Interviewer: A tryptophan in a loop stands out among the strand residues of this site. The target is a peptidoglycan recognition protein family domain-containing protein from plaice, Pleuronectes platessa, and the binder is a nanobody.

The target sequence is: MEQNVKIVSRAQWQAAPPKQRERLKSLARRVVIHHTATPSCRGLKKCKEQIFSIQRGHMTERGFSDIGYNFLVEGGGIVFEGRGWGVVGAHSKGNNHDSLGIAFIGNFNMGNLSRKSGIPLPGRRNGNRCC

The starting nanobody is: EVQLVESGGGLVQPGGSLRLSCAASGRTSSTLFYGWFRQAPGKGRELVASIEGNGDNTYYPDSVEGRFTISRDNAKRMVYLQMNSLRAEDTAVYYCAALVLPTLRSLKRYWGQGTQVTVSS

Predicted starting complex, target first:
């Protein structure tokens, strides 16, 4: 049984407006998987708070124009809009202009390298996705 | 598209164990997560375990952590849920799910039909 994924919008989690946006010049060719290295959250309310905190840290502590990821996913499968489709992220140095950054919210085994308050290290290149 | 078929449910006594299996087929290479969800009568579906589609990171809510283990065998296209120390409140229909990024422009979720687990003395 197939279901389109409902994405929790920026308005729904009360995202701050981006300082600026750069559009991708073409469709992303790959996905890069990240882990936020922040406490896990579950459910809409707690994860909205966590994502708001992540955005704030990215914009105030790392100087990013916005939350660095295109989308975020919590362990229960809820998907949150970061920068969204078609926007250049700040998630993988050298790769932002041709990829989507998808971050899994939590502190996973790989996430000790991504526990910093900034953009974590890239996960596996392409994740397991073919572009 | 991805197809998911669960098996291994049944009746078990409190304290017992069951292992659920999920056979995945179709275009599985773009799966971000596989997950096991459960739904008790009159309640919504809740996640009980998830695993990255091509990695080993896992997630469990507090209610099952230490008792349930998710695992994956990509060569066989199988996802498993080992459930130990079962309790009456674990009684539910258990669903396998996949979160998939098929085109880099869309996110899709696929569900199996579910398998019943009943924990009763």
């Amino acid at each position: 049984m197939e279901q389109n994924v409902k994405i929790v919008s920026r308005a729904q989690w009360q995202a701050a407006p981006p300082k600026q946006r750069e559009r991708l010049k073409s469709l992303a060719r790959r996905v890069v998987i990240h882990h936020t290295a922040t406490p896990s959250c579950r459910g809409l309310k707690k994860c909205k708070e966590q994502i708001f905190s992540i955005q704030r840290g990215h914009m105030t502590e790392r100087g990013f124009s916005d939350i660095g990821y295109n989308f975020l996913v919590e362990g229960g499968g809820i998907v949150f809009e970061g920068r969204g489709w078609g926007v250049v992220g700040a998630h993988s140095k050298g790769n932002n202009h041709d990829s989507l950054g998808i971050a899994f919210i939590g502190n996973f085994n790989m996430g000790n390298l991504s526990r910093k308050s900034g953009i974590p290290l890239p996960g596996r290149r392409n994740g397991n996705r073919c572009c | 598209e991805v197809q998911l078929v669960e098996s291994g449910g049944g009746l078990v006594q409190p304290g017992g164990s069951l292992r659920l299996s999920c056979a995945a087929s179709g275009r599985t290479s773009s799966t971000l997560f596989y997950g096991w969800f459960r739904q008790a009568p009159g309640k919504g579906r809740e996640l009980v375990a998830s695993i990255e589609g091509n990695g080993d990171n896992t997630y469990y809510p507090d209610s099952v952590e230490g008792r349930f283990t998710i695992s994956r065998d990509n060569a066989k296209r199988m996802v498993y849920l080992q459930m130990n120390s079962l309790r009456a409140e674990d009684t539910a229909v258990y669903y396998c799910a996949a979160l998939v990024l098929p085109t880099l422009r869309s996110l899709k979720r696929y569900w199996g039909q579910g398998t019943q687990v009943t924990v009763s003395s």

How should we read the results?

Designer: Every structure and binding effect here, however believable, is computed rather than measured. Each round alters the parent, meaning the best design so far. Swaps are always in the nanobody, and numbering runs sequentially along each chain, with no antibody scheme.

Interviewer: What happens with L32D and L104S?

Designer: Leu32 in CDR1 grazes target Ile33, Ile102 and Phe104, while Leu104 in CDR3 rests against target Arg29. The pair is a large predicted loss, so the parent stays. No reliable pose emerges. Polar groups may suit these nonpolar contacts badly, but neither swap can be blamed alone.

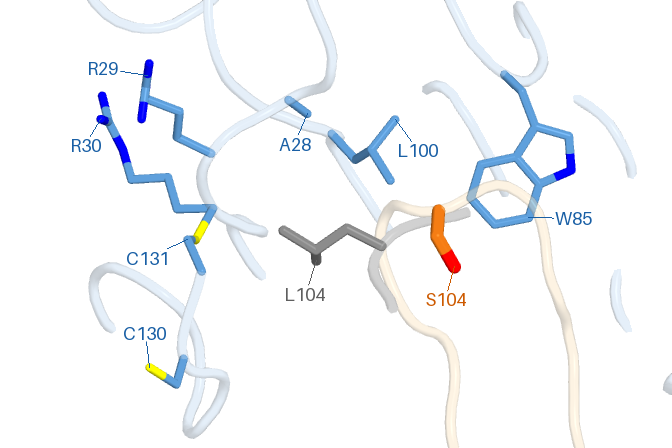
L104S laid onto the earlier pose near target Arg29, Arg30 and Trp85, with the old side chain gray, the new one orange and target residues blue. Dashes in these pictures mark polar contacts in a single prediction; some don't hold up in repeat predictions, and the text doesn't count them.

Interviewer: And S29A with R109H?

Designer: Ser29 in CDR1 has no lasting contact. Arg109 in CDR3 pairs backbones with target Gln3, and lies against target Gly77, hydrogen-bonding to its backbone. These swaps are expected to hurt and are dropped. The pose is uncertain, though histidine may be too short to reach Gly77.

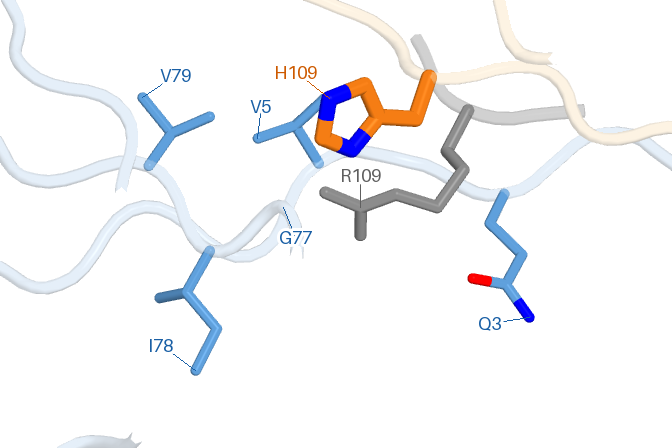
R109H beside target Gln3, Val5 and Gly77.

Interviewer: What about T31V and G53F?

Designer: Neither Thr31 in CDR1 nor Gly53 in CDR2 touches the target consistently. The variant is a poorer predicted binder and is set aside. Val31 just brushes target Ile119, Phe53 finds no partner, and binder Lys108 loses its hydrogen bond to target Asn4. The added hydrophobic bulk apparently has little to bury against.

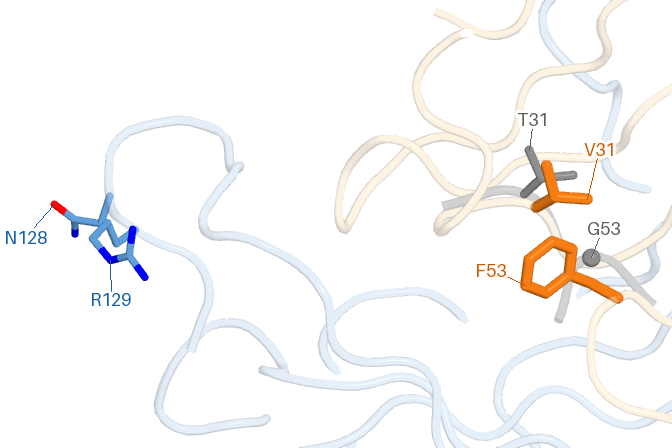
T31V and G53F with target Asn128 and Arg129.

Interviewer: How does K108H fare?

Designer: Lys108 in CDR3 lies along target Glu2, forms a salt bridge with it and hydrogen-bonds to target Asn4. The swap is predicted to be severely damaging, and lysine stays. There is no trustworthy pose, but a shorter, mostly neutral histidine would probably forfeit the salt bridge.

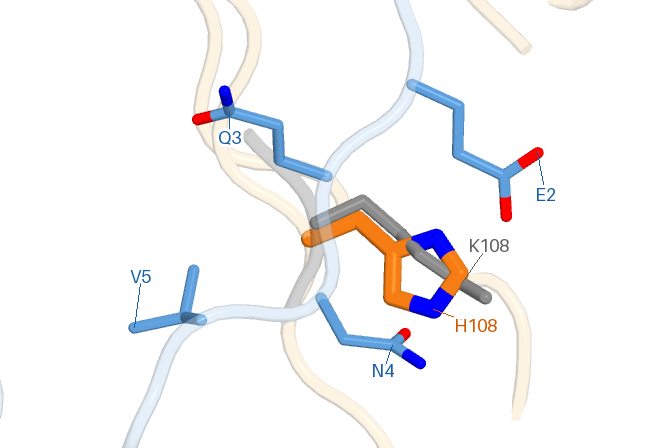
K108H beside target Glu2 and Asn4.

Interviewer: What do S29F and N57R do together?

Designer: Ser29 is idle at the interface, while Asn57 in CDR2 hydrogen-bonds to target His35 and touches target Phe108. The pair is a predicted gain and becomes the parent. Phe29 settles against target Arg30 and Val31, and Arg57 touches His35 and Phe108 without the hydrogen bond. Binder Leu32 and Leu101 gain packing with target Ile102 and Leu100 respectively, though binder Leu107 loses a backbone bond to target Val5. Broader nonpolar contact is the likely benefit, but this round cannot separate the swaps.

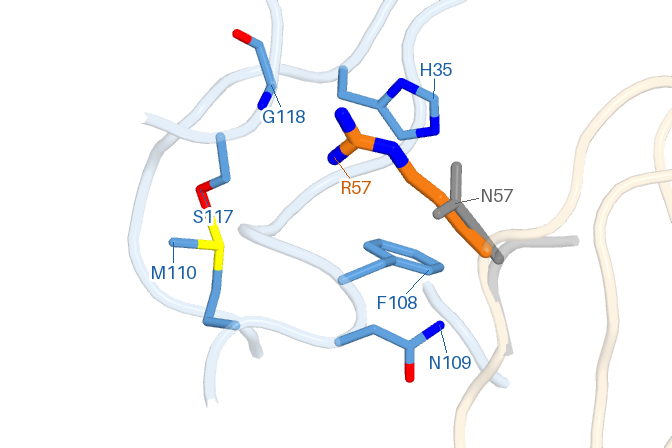
N57R beside target His35 and Phe108.

Interviewer: And L104Y with L107Y?

Designer: In CDR3, Leu104 now covers target Ala28, Arg29 and Arg30, and Leu107 nestles among target Val5, Ile7, Val79 and Trp85. The tyrosines are predicted to destabilize the complex greatly and are discarded. No dependable pose results; perhaps their larger, polar-tipped rings crowd spaces that suit leucine.

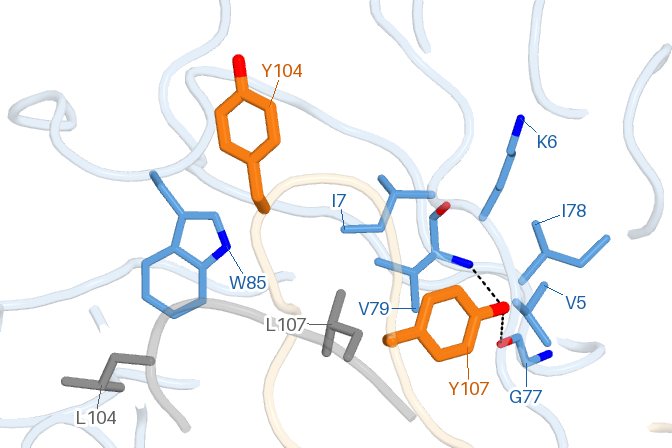
The L107Y and L104Y variant, with target Val5, Ile7, Val79 and Trp85.

Interviewer: What about N54S?

Designer: Asn54 in CDR2 has no regular partner. The swap is predicted to be tolerated, with no clear change, so the parent stands. Ser54 skims target Asn126, and binder Leu107 loses contact with target Val79. Position 54 seems peripheral.

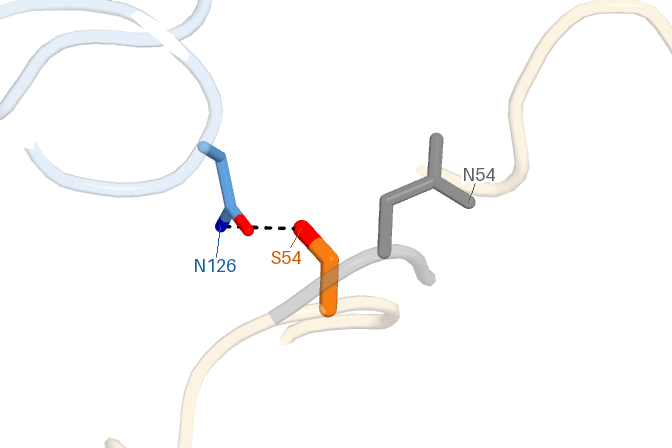
N54S near target Asn126.

Interviewer: And L104Y by itself?

Designer: Leu104 again starts against target Ala28 through Arg30. The swap is a predicted loss and is not kept. Tyr104 moves to target Leu27 and Trp85 and hydrogen-bonds to the backbone of target Gly86. The pose shifts, adding some contacts but parting binder Phe29 from target Val31 and breaking binder Ser50's bond to target Gly75. Accommodating the ring seems to cost more than it earns.

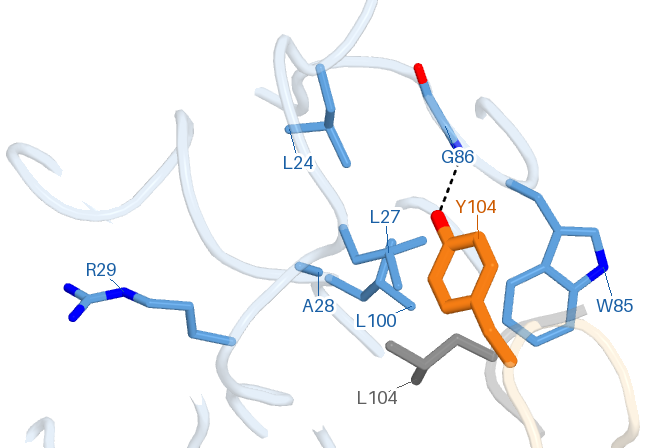
L104Y among target Leu27, Arg29, Trp85 and Gly86.

Interviewer: R57N restores a starting residue. What follows?

Designer: Arg57 leans on target His35 and Phe108. Reverting is predicted to be advantageous and gives the new parent. Asn57 regains the His35 hydrogen bond and keeps Phe108, although binder Leu99 slips off target Val73. The short amide probably fits the histidine better. Only S29F now differs from the start, so it earns the credit for the earlier predicted gain.

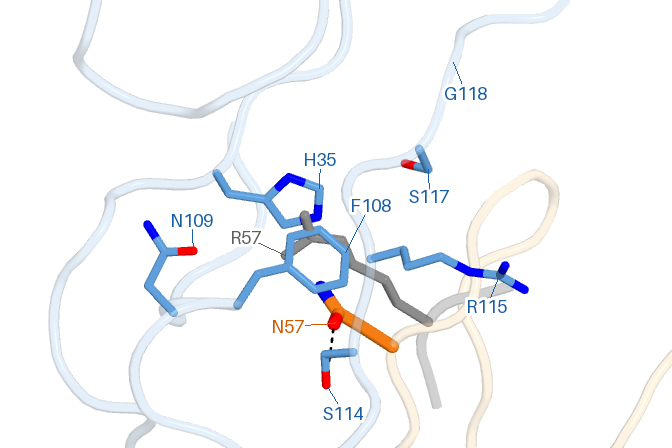
R57N beside target His35 and Phe108.

Interviewer: How about L99H?

Designer: Leu99 in CDR3 sits against target Val5 and Val79. Histidine is expected to hurt badly, so leucine remains. His99 keeps Val5 and bonds to the backbone of target Gly77, while binder Arg109 loses its own bond there. Despite new contacts elsewhere, binder Leu32 and Phe33 leave target Phe104. A polar ring among valines likely disturbs the surrounding packing.

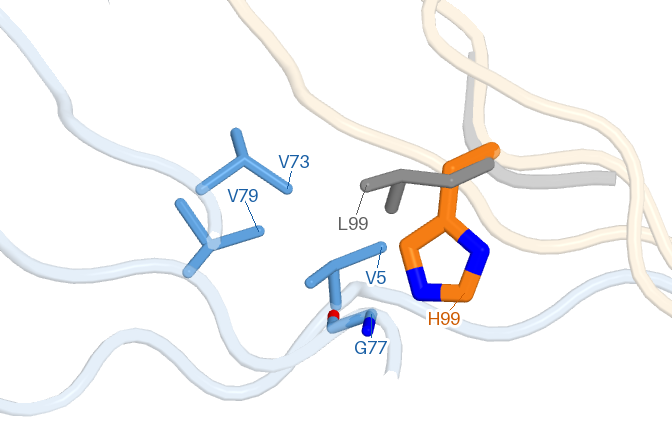
L99H among target Val5, Val73, Gly77 and Val79.

Interviewer: What does R105S do?

Designer: Arg105 in CDR3 rests on target Leu27. Predicted binding is essentially unchanged, and the parent is retained. Ser105 only grazes target Trp85, and binder Leu99 recovers target Val73. The arginine's length and charge appear dispensable.

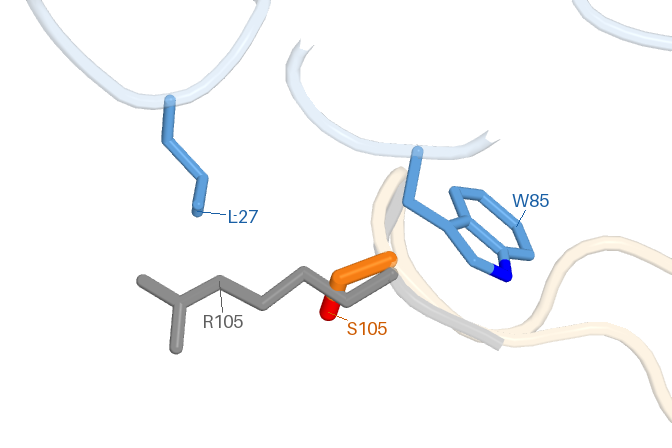
R105S near target Leu27 and Trp85.

Interviewer: And F33Y with K108Y?

Designer: Phe33 in CDR1 contacts target Val73 and Phe104, and Lys108 holds target Glu2 and Asn4. This is a far poorer predicted binder and goes no further. In a shifted pose, Tyr33 keeps only Phe104, and Tyr108 lies on target Gln3 and Asn4 with no salt bridge. Losing that charge pair would fit the K108H result, but Tyr33 may contribute too.

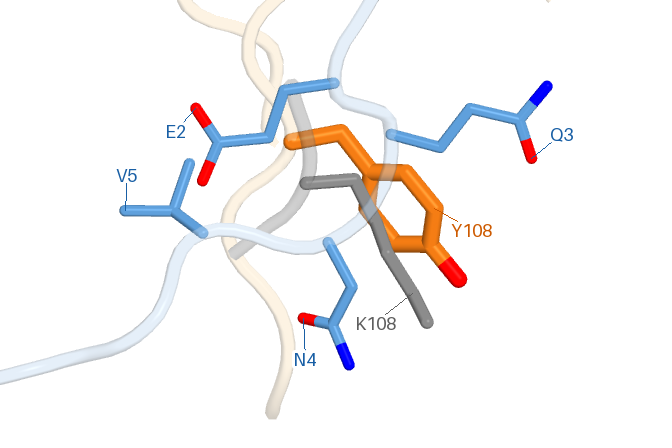
K108Y beside target Glu2, Gln3 and Asn4.

Interviewer: What about Y59M?

Designer: Tyr59 in CDR2 lies over target Gly75. The swap is predicted to be damaging and is dropped. The nanobody takes a different pose, with Met59 against target Phe104, Phe108 and Met110. A flat ring may suit the exposed backbone at glycine better than a flexible chain does.

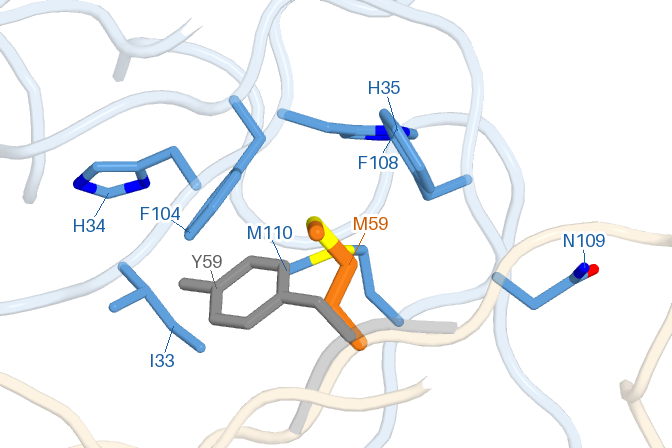
Y59M, with the old binder laid onto the new pose, near target Phe104, Phe108 and Met110.

Interviewer: How do F33Q and Y59H fare?

Designer: Phe33 meets target Val73 and Phe104, and Tyr59 covers target Gly75. Together the swaps are predicted to stabilize the complex, and both enter the parent. Gln33 hydrogen-bonds to the backbone of target Glu74 and Gly75, while His59 keeps a ring on Gly75. Binder Leu99 regains target Val73, and binder Leu32 loses Phe104. Satisfying the turn's polar backbone is a plausible reason, though neither swap is tested alone.

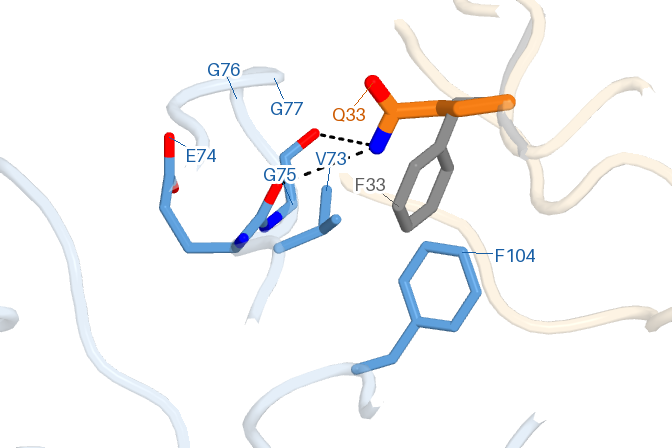
F33Q beside target Val73, Glu74, Gly75 and Phe104.

Interviewer: And S50Y with H59S?

Designer: Ser50 in CDR2 hydrogen-bonds to the backbone of target Gly75, where His59 also rests. The result is a large predicted loss, leaving the parent in place. Tyr50 reaches target Phe104 and Phe108, Ser59 touches Phe108, and binder Gln33 loses its bonds to the turn. Bulk at 50, the missing ring at 59, or both may pull the binder off that turn.

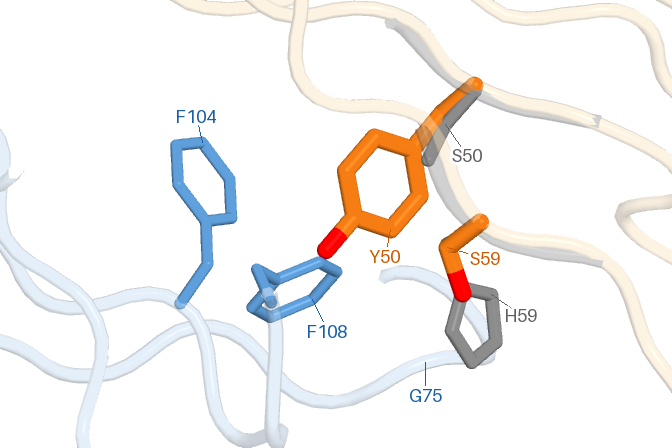
S50Y and H59S, with the old binder laid onto the new pose, near target Gly75, Phe104 and Phe108.

Interviewer: What happens with N57L and L104T?

Designer: Asn57 bonds to target His35 and touches Phe108, while Leu104 spans target Ala28 through Val31. The pair is expected to hurt greatly and is not adopted. Leu57 contacts target Phe104 and Phe108 but cannot make the side-chain hydrogen bond, and Thr104 merely brushes target Trp85. Each gives up a seemingly useful interaction, so either could be responsible.

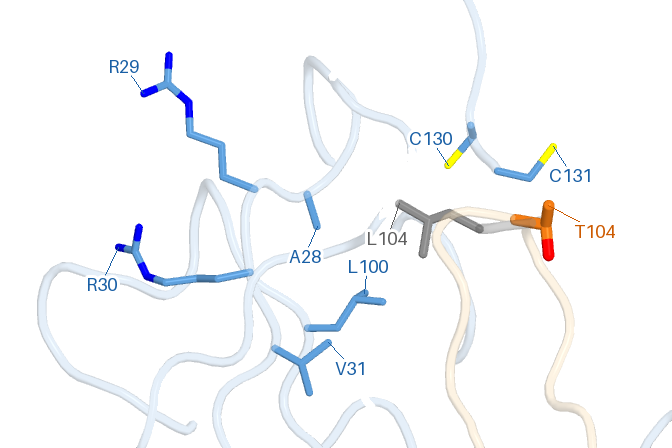
L104T near target Ala28, Arg29, Arg30 and Val31.

Interviewer: And Q33L with N54S?

Designer: Gln33 holds the backbone of target Glu74 and Gly75, and Asn54 is unengaged. The swaps are predicted to destabilize the complex sharply and are rejected. The pose shifts: Leu33 turns to target Ile33 and Phe104, Ser54 skims target Ile119 and Pro120, and binder Phe29, Leu32 and Leu99 all lose some packing. Since N54S alone looks neutral in an earlier parent, the missing glutamine bonds are the likelier cause.

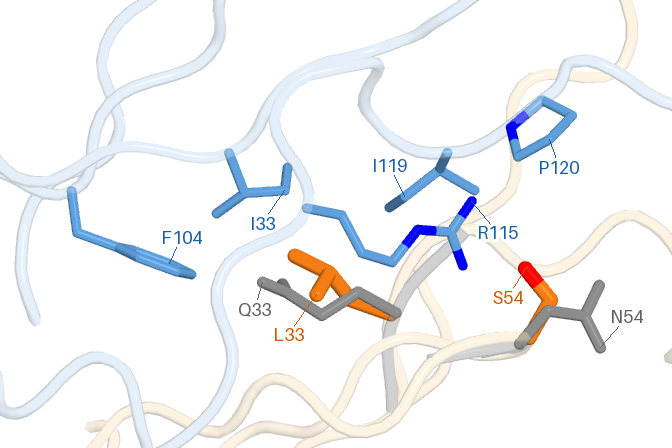
Q33L and N54S, with the old binder laid onto the new pose, near target Ile33, Phe104, Ile119 and Pro120.

Interviewer: Which design comes out best overall?

Designer: The one carrying S29F, F33Q and Y59H. It is a far better predicted binder than the start, with a confidently modelled interface.

Its sequence is: EVQLVESGGGLVQPGGSLRLSCAASGRTFSTLQYGWFRQAPGKGRELVASIEGNGDNTHYPDSVEGRFTISRDNAKRMVYLQMNSLRAEDTAVYYCAALVLPTLRSLKRYWGQGTQVTVSS

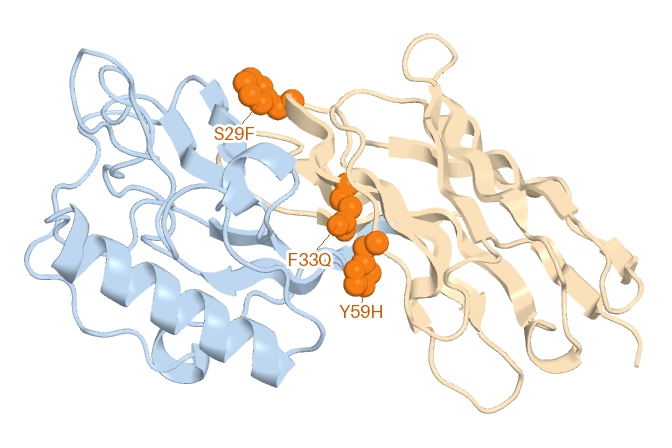
The whole final complex, with the target pale blue, the binder pale orange and the S29F, F33Q and Y59H side chains as orange spheres.

Interviewer: So what does this target want from a binder?

Designer: The predictions favor nonpolar side chains over its hydrophobic strands and around its Trp85. Binder Phe29 covers target Arg30 and Val31, Leu104 lies along the stretch from target Ala28 to Val31, and leucines at 32, 99, 101 and 107 share target Val5, Val73, Val79, Trp85, Leu100 and Ile102.

Beside that patch they favor closely fitting polar groups. Binder Gln33 and a small Ser50 bond to the backbone around target Gly75, with a ring at 59 lying over it, while binder Glu52 and Asn57 bond to target His35. At the target's N-terminus they favor Lys108 opposite target Glu2, with binder Arg109 and Trp111 pairing along the backbone. Framework Asp62 and Glu65 also form modelled salt bridges with target Arg42, though no round tests them.

They disfavor histidine at 99, tyrosine at 104, arginine at 57, methionine at 59 and losing the lysine at 108. Paired swaps also caution against leucine at 33, bulk at 50 and small polar residues at 104, whereas positions 54 and 105 accept serine. A new contact is seldom expected to help here if it displaces the ones around it.